# A VHH interface on a GntR family transcriptional regulator

## The tryptophan patch

A tryptophan near the end of a helix is the most distinctive feature of this site. It offers a binder a broad aromatic surface, with a small alanine and a glycine just beyond it. The target is a GntR family transcriptional regulator from Acidimicrobiia, and the binder is a nanobody (VHH). All structures here are computed models, and all binding outcomes are computational estimates from those models; none has been measured.

Target sequence: MRIWIDESARVPPYEQLRAQLRLMVSSGRLKPRERLPPIRSMAEELRLAPGTVARAYRELEWAGIVEGRGRAGTFVVDEPPVAFSVVERQLADAAEAFAAEADRLGAGQQAAMLALETAFASRSDPEMEAD

Starting binder sequence: QVQLVETGGGLVQAGGSLRLSCATSGFTFKLNAMGWYRQAPGKERELVASILPGGKTKYADSVKGRFTISRDNAKNTISLEMNSLKPDDTAVYYCNILAGLPGFGSNWGQGTQVTVSS

Backbone model:
Amino acid sequence: MRIWIDESARVPPYEQLRAQLRLMVSSGRLKPRERLPPIRSMAEELRLAPGTVARAYRELEWAGIVEGRGRAGTFVVDEPPVAFSVVERQLADAAEAFAAEADRLGAGQQAAMLALETAFASRSDPEMEAD
Amino acid sequence: QVQLVETGGGLVQAGGSLRLSCATSGFTFKLNAMGWYRQAPGKERELVASILPGGKTKYADSVKGRFTISRDNAKNTISLEMNSLKPDDTAVYYCNILAGLPGFGSNWGQGTQVTVSS
Repeated sequence: MRIWIDESARVPPYEQLRAQLRLMVSSGRLKPRERLPPIRSMAEELRLAPGTVARAYRELEWAGIVEGRGRAGTFVVDEPPVAFSVVERQLADAAEAFAAEADRLGAGQQAAMLALETAFASRSDPEMEAD
Repeated sequence: QVQLVETGGGLVQAGGSLRLSCATSGFTFKLNAMGWYRQAPGKERELVASILPGGKTKYADSVKGRFTISRDNAKNTISLEMNSLKPDDTAVYYCNILAGLPGFGSNWGQGTQVTVSS
């Protein structure tokens, strides 16, 4: 499972984590009944406070996407209430294709994210609107 | 565009009641879990009540038994009935889609101020 947190973004880290996990459930990368990583393990991997990860998991639980089962951990529910807009679905599909291509090229996640950020920066450059 | 408009806040004495309302547009309301959050000065926004598409609810321990969340799928609204209000309930109250995706039109509304005097 690959999660990416941008500490410099305006969106708080717990919300970034929550959104990526919800997207993984919506796209089927996290399947019904699948177990999420333990809070401490996720926090160590992402270099976040355990309370930040716990908040993300709690908000997913309140949204009916996951459920806690005590010592057994946190699991995706059988029928998560996730709805795609057409835009969300299309963007999720494009993102999966990009990740698969990055993987085929042997690119790491950081290199892939940098390439994507560079692509967006080029589209926002005012000088791209020639004359 | 997702739009969320909170109303119904005000000044009330401890022990009083208020009913908040949230008008929504720009998404498929009936398919989404919805929630009420609150944010007191100097504190992080916290989730106080949630309601699933099928009507199942959850509440923070601090409000359980005093607050009731409900939804109207025909009008695309959610409500929060708040009874036995305490000064600690003083906050700006916001509604939103639960687990919304940043950048997909999930925005916070202006909120509605609730002030509970002792």

Numbering is sequential along each chain. The tryptophan is target W62. In the starting model, binder L47, S50 and K58 pack against it, and S50 also hydrogen-bonds to its backbone through its side chain. Binder L52 covers target A63 and G64, while L31 in CDR1 meets target A83. CDR3 reaches a second patch around target R18, A19, R22, L23 and E88. In the framework, binder E44 forms a salt bridge with target R55.

## CDR2 edge and CDR3 tip

The first mutant combines K58M in CDR2 with L101P and P102F in CDR3. Here's the takeaway for the three mutations: predicted binding improves, and they become the running best. M58 keeps the packing on target W62 that K58 had. P101 retains R22 and E88 but gives up A19 and L23, whereas F102 trades V11, E15 and A19 for L23, E88, L91 and A92. The large aromatic ring at 102 probably helps by covering nonpolar surface, though the three mutations are not separated.

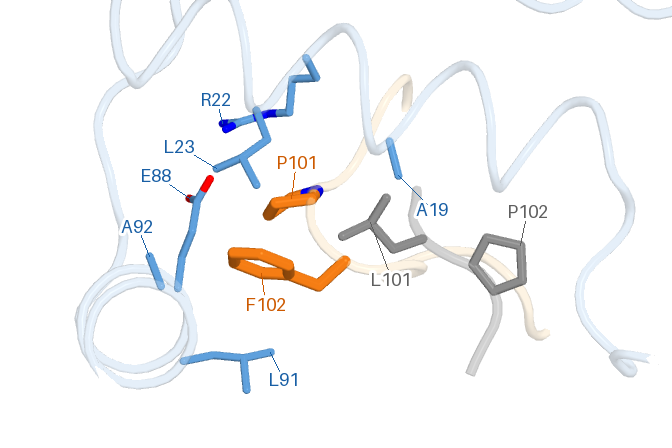
Close-up of P102F and L101P with target residues A19, R22, L23, E88, L91 and A92; the old side chains are gray, the new ones orange and the target's residues blue. Throughout, dashed lines are the polar contacts of just the one model drawn; only those that persist from model to model count as bonds in the text.

The next mutant carries A33V in CDR1 with G100Y and G105Y in CDR3. If the binder is given these mutations, it will likely bind the target worse, so the running best stands. V33 keeps A33's contact with target A63 and adds P81, but L52 loses its packing on A63. G100 had lightly touched A19 and R22; Y100 holds no lasting contact, and neither does Y105. Two bulky rings without a steady partner may be part of the cost.

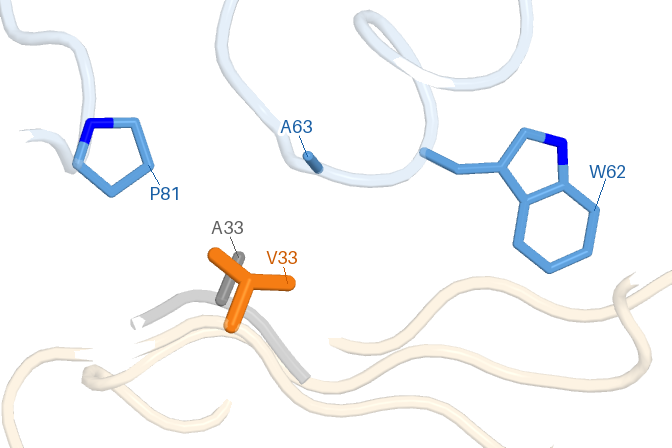
Close-up of A33V with target residues W62, A63 and P81.

A99R and P101N come together in CDR3. A99R plus P101N on the binder: predicted binding far down vs. the running best, which is kept. A99 packs on target R18 and its backbone hydrogen-bonds to R22; P101 packs on R22 and E88. The mutant's model is too uncertain to show what replaces these contacts. A likely problem is charge, since R99 brings a positive group towards two target arginines.

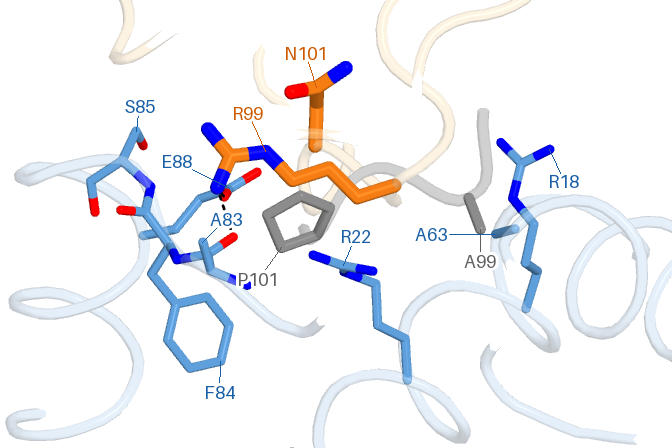
Close-up of A99R and P101N with target residues R18, R22, A63, A83, F84, S85 and E88.

## CDR1 beside the CDR3 arm

N32Y in CDR1 is paired with G100P in CDR3. The double mutant's affinity is predicted to rise above the running best, and both mutations are carried forward. N32 has no steady target contact, while Y32 lightly touches target R22 and A83. P100 brushes R18 and R22 where G100 brushed A19 and R22, and the neighbouring L31 now packs on A83. Tyrosine's larger aromatic surface may contribute, but these contacts are too slight to explain the gain fully.

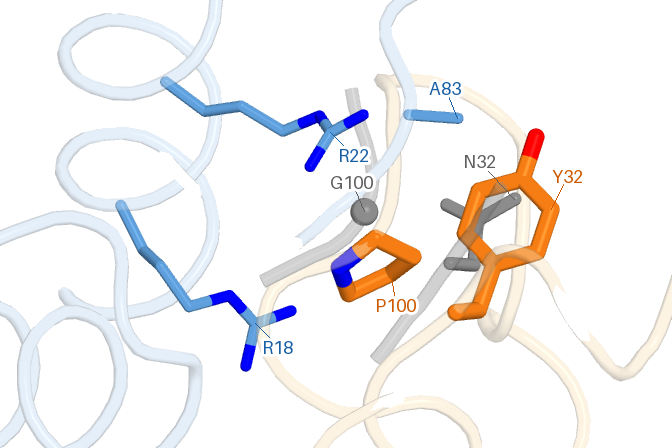
Close-up of G100P and N32Y with target residues R18, R22 and A83.

L31F and A99N are tested together next. Scoring L31F with A99N suggests much poorer binding to the target, and neither is kept. Yet the modelled contacts grow. F31 still packs on target A83 and adds a backbone-to-backbone hydrogen bond. N99 keeps R18 and the backbone bond to R22, exchanges L60 for A63, and gains hydrogen bonds to R18 and to the backbone of E59. The contacts therefore don't account for the drop; one possibility is that asparagine is too large and polar where alanine fits.

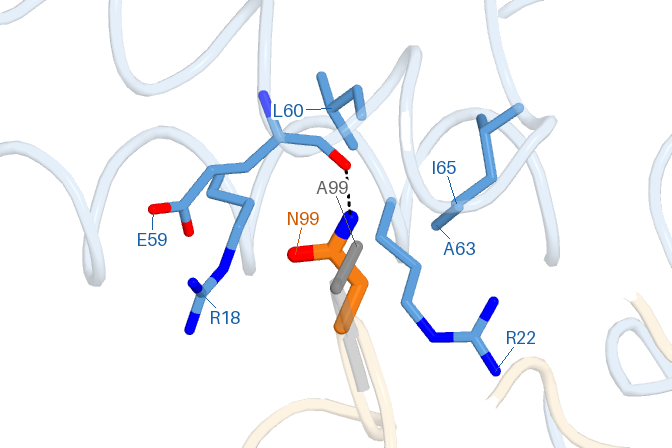
Close-up of A99N with target residues R18, R22, E59, L60, A63 and I65.

The following mutant has Y32F and P100A. The takeaway for this pair: binding is predicted to deteriorate, and the running best is unchanged. F32 keeps Y32's light touch on target R22 and A83, while A100 keeps only R22 of the R18 and R22 that P100 grazes. Losing proline's rigid ring is a plausible reason, but tyrosine's missing hydroxyl could matter too.

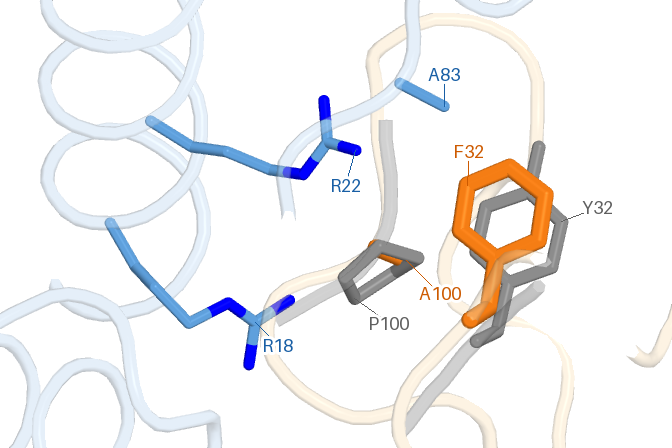
Close-up of Y32F and P100A with target residues R18, R22 and A83.

## Around W62

L31I and S50V change CDR1 and CDR2 at once. If the binder is given both, it will likely bind the target much worse, and the running best is retained. L31 packs on target A83; S50 packs on W62 and hydrogen-bonds to its backbone. No reliable placement emerges for I31 or V50. Valine's side chain cannot form the hydrogen bond that serine makes, which is a likely part of the loss.

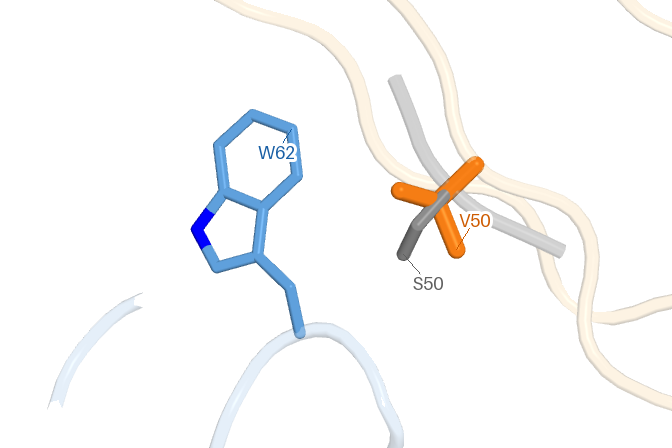
Close-up of S50V with target residue W62.

The next mutant holds M58R, P101L and F104L. M58R, P101L and F104L on the binder: predicted binding down vs. the running best, so none is adopted. Contacts increase nonetheless. R58 stays on target W62 and gains a salt bridge with E61 and a hydrogen bond to that residue's backbone. L101 keeps R22 and adds L23, F84 and E88, including a backbone hydrogen bond to E88. L104 packs on E88, Y32 hydrogen-bonds to E88, and F102 reaches A92. These gains leave the decline unexplained, and no single mutation can be blamed.

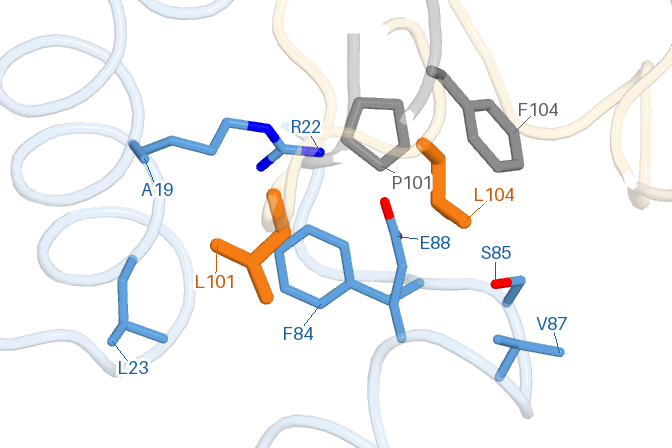
Close-up of P101L and F104L with target residues A19, R22, L23, F84, S85, V87 and E88.

L31V, L98M and A99F form another triple mutant. Its affinity probably sinks far below the running best, which remains in place. V31 still meets target A83, and M98 still covers W62 and A63. F99 retains R18, L60 and the backbone bond to R22, then spreads onto R22, A63 and I65. Phenylalanine is far larger than alanine, so crowding may outweigh the added contact.

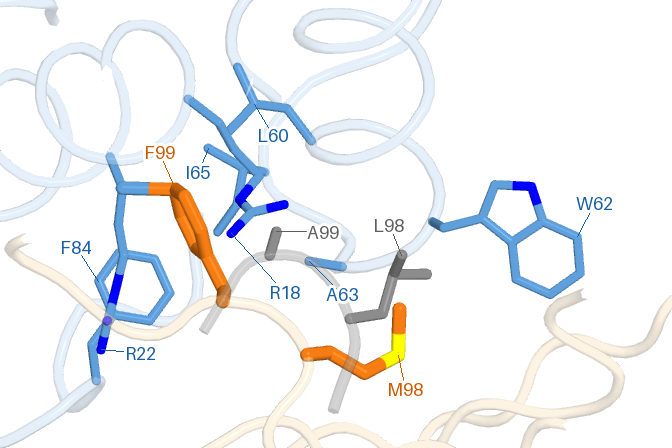
Close-up of A99F and L98M with target residues R18, R22, L60, W62, A63, I65 and F84.

S50W is combined with Y59V, both in CDR2. Scoring the pair suggests far poorer binding to the target, and the running best carries on. S50 packs on target W62 and bonds to its backbone, while Y59 only grazes it. The model cannot place W50 or V59 with confidence. Tryptophan's much greater size is a likely difficulty at a position that holds a small serine.

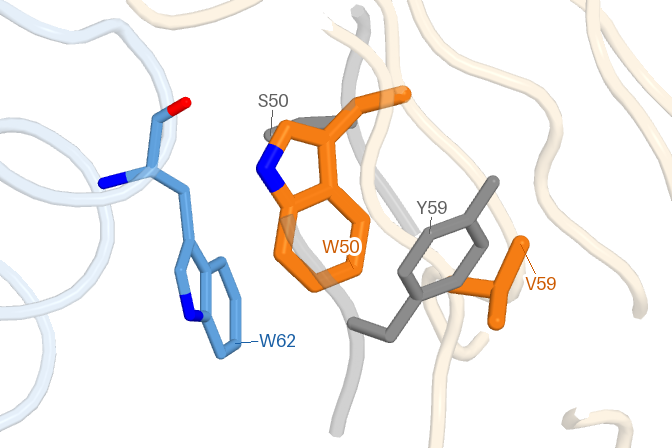
Close-up of S50W and Y59V with target residue W62.

## CDR2 and the CDR3 base

L52M, M58H and P101R are made together. The takeaway for this triple: predicted binding deteriorates sharply, and the running best is kept. L52 covers target A63 and G64, M58 packs on W62, and P101 packs on R22. The mutant's contacts cannot be read from so uncertain a model. R101 would bring positive charge towards R22, a plausible source of repulsion.

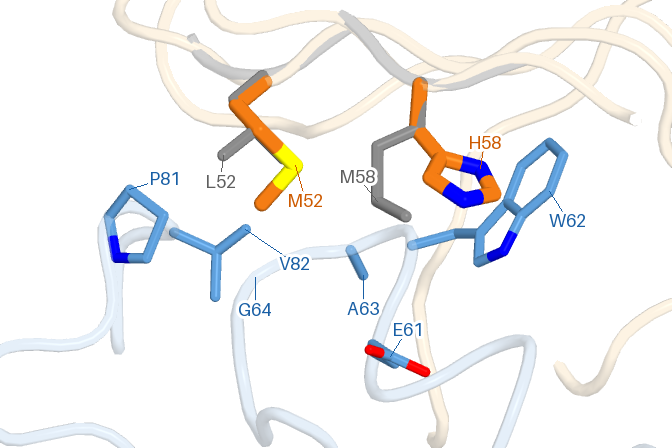
Close-up of L52M and M58H, laid onto the earlier design's pose, with target residues E61, W62, A63, G64, P81 and V82.

L98Y and A99Y put two tyrosines side by side in CDR3. If the binder is given both, it will likely bind the target far worse, so neither is retained. L98 packs on target W62 and A63; A99 packs on R18 and L60, with its backbone bonded to R22. Neither tyrosine has a dependable modelled position. Their added bulk, greatest at 99, probably disturbs a close fit.

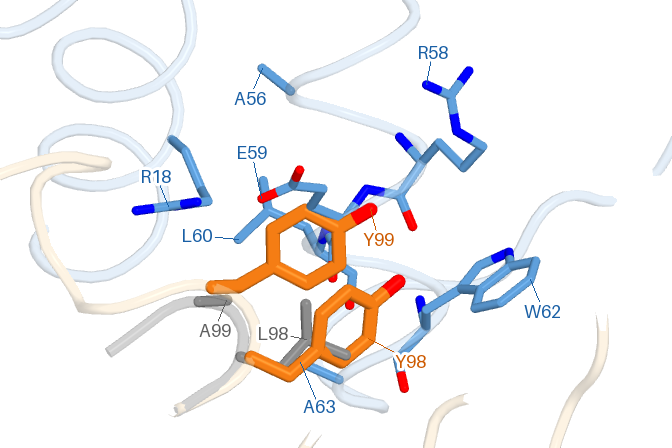
Close-up of A99Y and L98Y, laid onto the earlier design's pose, with target residues R18, A56, R58, E59, L60, W62 and A63.

Next come Y32D and A99V. Y32D with A99V on the binder: predicted binding far down vs. the running best, which stays. D32 lightly touches target R22 and A83, as Y32 does. V99 keeps A99's contacts and adds packing on R22, A63 and I65. The contact pattern does not explain the large drop, though losing tyrosine's aromatic ring may contribute.

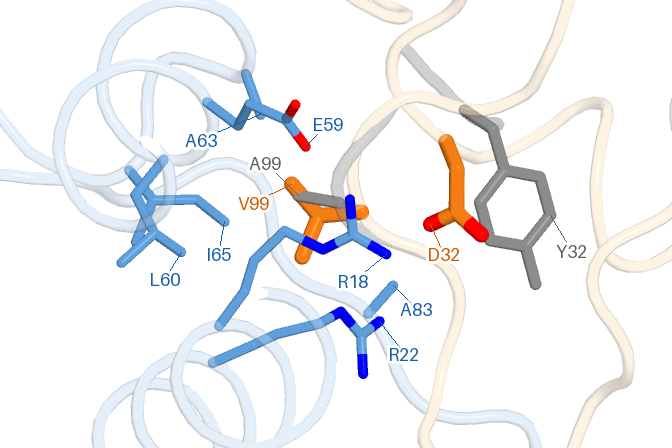
Close-up of A99V and Y32D with target residues R18, R22, L60, E59, A63, I65 and A83.

P53Y in CDR2 is tested with P100L in CDR3. The double mutant's affinity probably falls far below the running best, and both mutations are dropped. Y53 still packs on target P81, and L100 adds a light touch on A19 to those on R18 and R22. Meanwhile, L98 loses its packing on W62. That lost nonpolar contact may explain part of the decline.

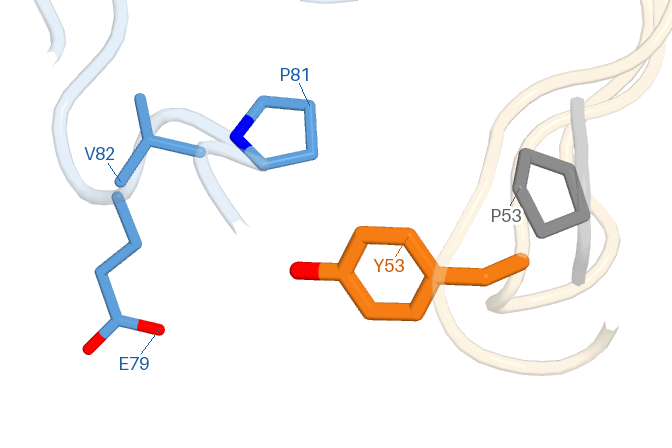
Close-up of P53Y with target residues E79, P81 and V82.

## The loop margins and the CDR3 core

T28D in CDR1 is joined by Y59N in CDR2. Scoring T28D with Y59N suggests better binding to the target, and the pair enters the running best. D28, like T28, has no steady target contact, and N59 grazes target W62 just as Y59 did. The contacts offer no explanation for the gain, nor do they show which mutation matters.

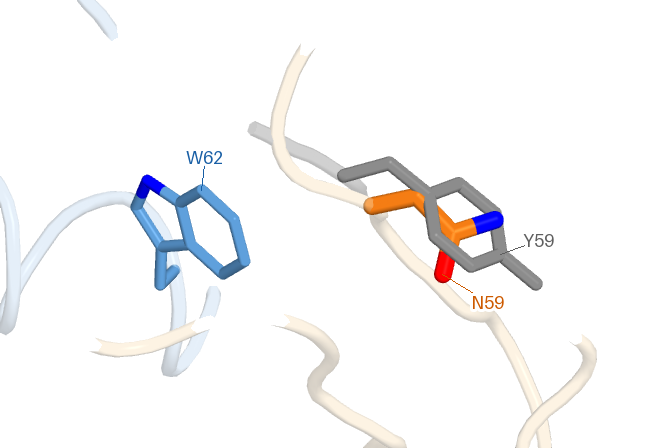
Close-up of Y59N with target residue W62.

Another mutant brings N59Y, P101L and F102V. The takeaway for these three: predicted binding deteriorates strongly, and the running best is unchanged. Y59 again only grazes target W62. L101 keeps R22, loses S85 and gains L23, F84 and E88, while Y32 hydrogen-bonds to E88. F102, however, packs on A19, Q20, L23 and E88 with backbone bonds to S85 and E88; V102 keeps only the E88 contacts. F104 also leaves S85. Valine's smaller, non-aromatic side chain is a likely weakness.

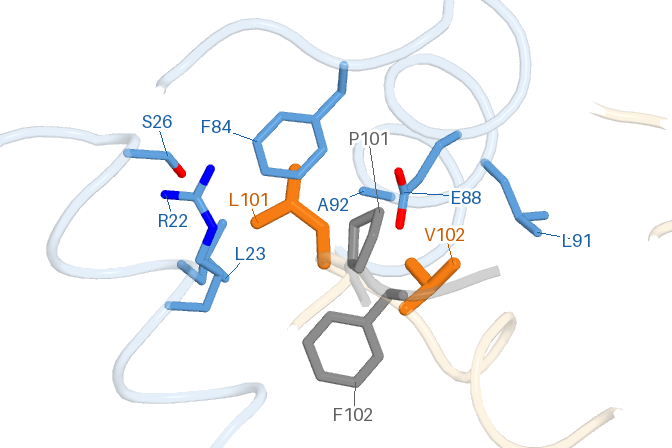
Close-up of F102V and P101L with target residues R22, L23, S26, F84, E88, L91 and A92.

P100G and F102P are introduced together. If the binder is given both, it will likely bind the target much worse, and the running best holds. G100 touches only target A19, losing R18 and R22. P102 also keeps only A19, without F102's other packing or its backbone bonds to S85 and E88. P101 and F104 both lose S85. Removing the broad aromatic ring at 102 is a probable contributor.

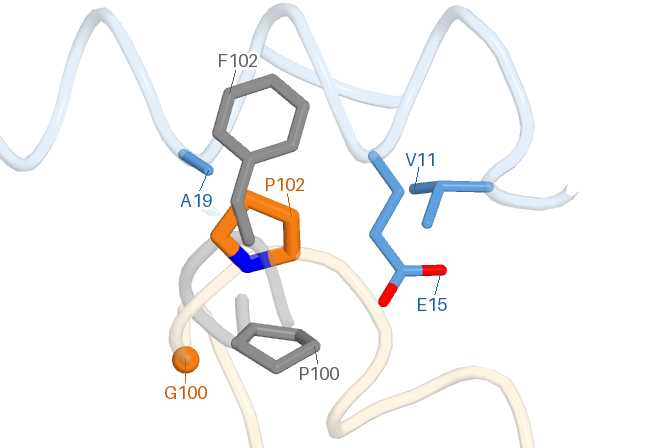
Close-up of F102P and P100G, with the old binder laid onto the new pose, and target residues V11, E15 and A19.

S50L in CDR2 is paired with G103K in CDR3. S50L plus G103K on the binder: predicted binding far down vs. the running best, which is retained. S50 packs on target W62 and bonds to its backbone; G103 barely reaches V87. The model settles on no convincing position for L50 or K103. Leucine cannot supply serine's side-chain hydrogen bond, a likely part of the cost.

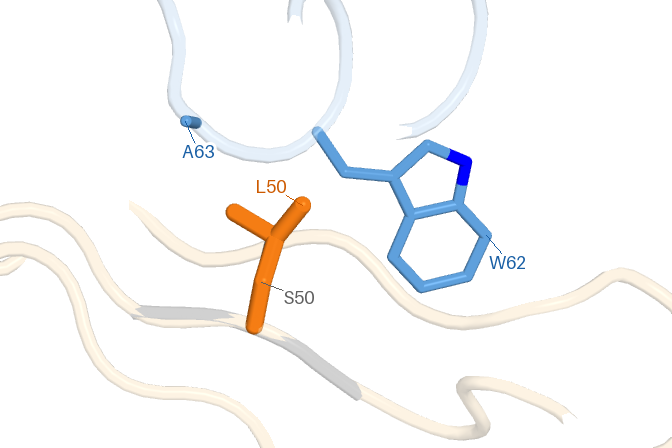
Close-up of S50L, laid onto the earlier design's pose, with target residues W62 and A63.

## The complete interface

The overall best design is the starting binder with T28D, N32Y, K58M, Y59N, G100P, L101P and P102F. It is predicted to bind far better than the start, and its modelled interface is confident. In this model, Y32 also hydrogen-bonds to the backbone of target F84.

Final binder sequence: QVQLVETGGGLVQAGGSLRLSCATSGFDFKLYAMGWYRQAPGKERELVASILPGGKTMNADSVKGRFTISRDNAKNTISLEMNSLKPDDTAVYYCNILAPPFGFGSNWGQGTQVTVSS

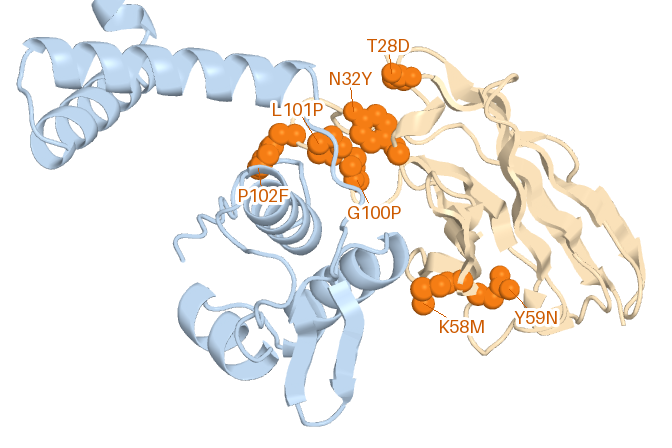
The whole final complex, with the target pale blue, the binder pale orange and the side chains that differ from the start shown as orange spheres.

## What this target wants from a binder

The predictions favor a small, hydrogen-bonding serine at binder position 50, against target W62. Valine, tryptophan and leucine there all accompany large predicted losses. Around it, the best design keeps nonpolar L47, L52, M58 and L98 on W62, A63 and G64. Methionine replaces lysine at 58 in an improved mutant, while arginine and histidine appear only in weaker ones.

In CDR3, the predictions favor alanine at 99, where arginine, asparagine, phenylalanine, tyrosine and valine, all larger, each appear in a much weaker mutant. They also favor phenylalanine at 102, which spans target A19, Q20, L23 and E88; valine and proline fare worse there. Proline at 100 and 101 belongs to the best design, and every later replacement of either accompanies a loss. In CDR1, L31 on target A83 and an aromatic tyrosine at 32 are favored.

What to avoid, on these predictions, is bulk at 50 and 99, and added positive charge facing target R18 and R22. Extra contacts alone are a poor guide, since several mutants gain them and still score worse. Every mutant combines mutations, so these single-position lessons remain tentative, and the benefit of T28D with Y59N remains unexplained.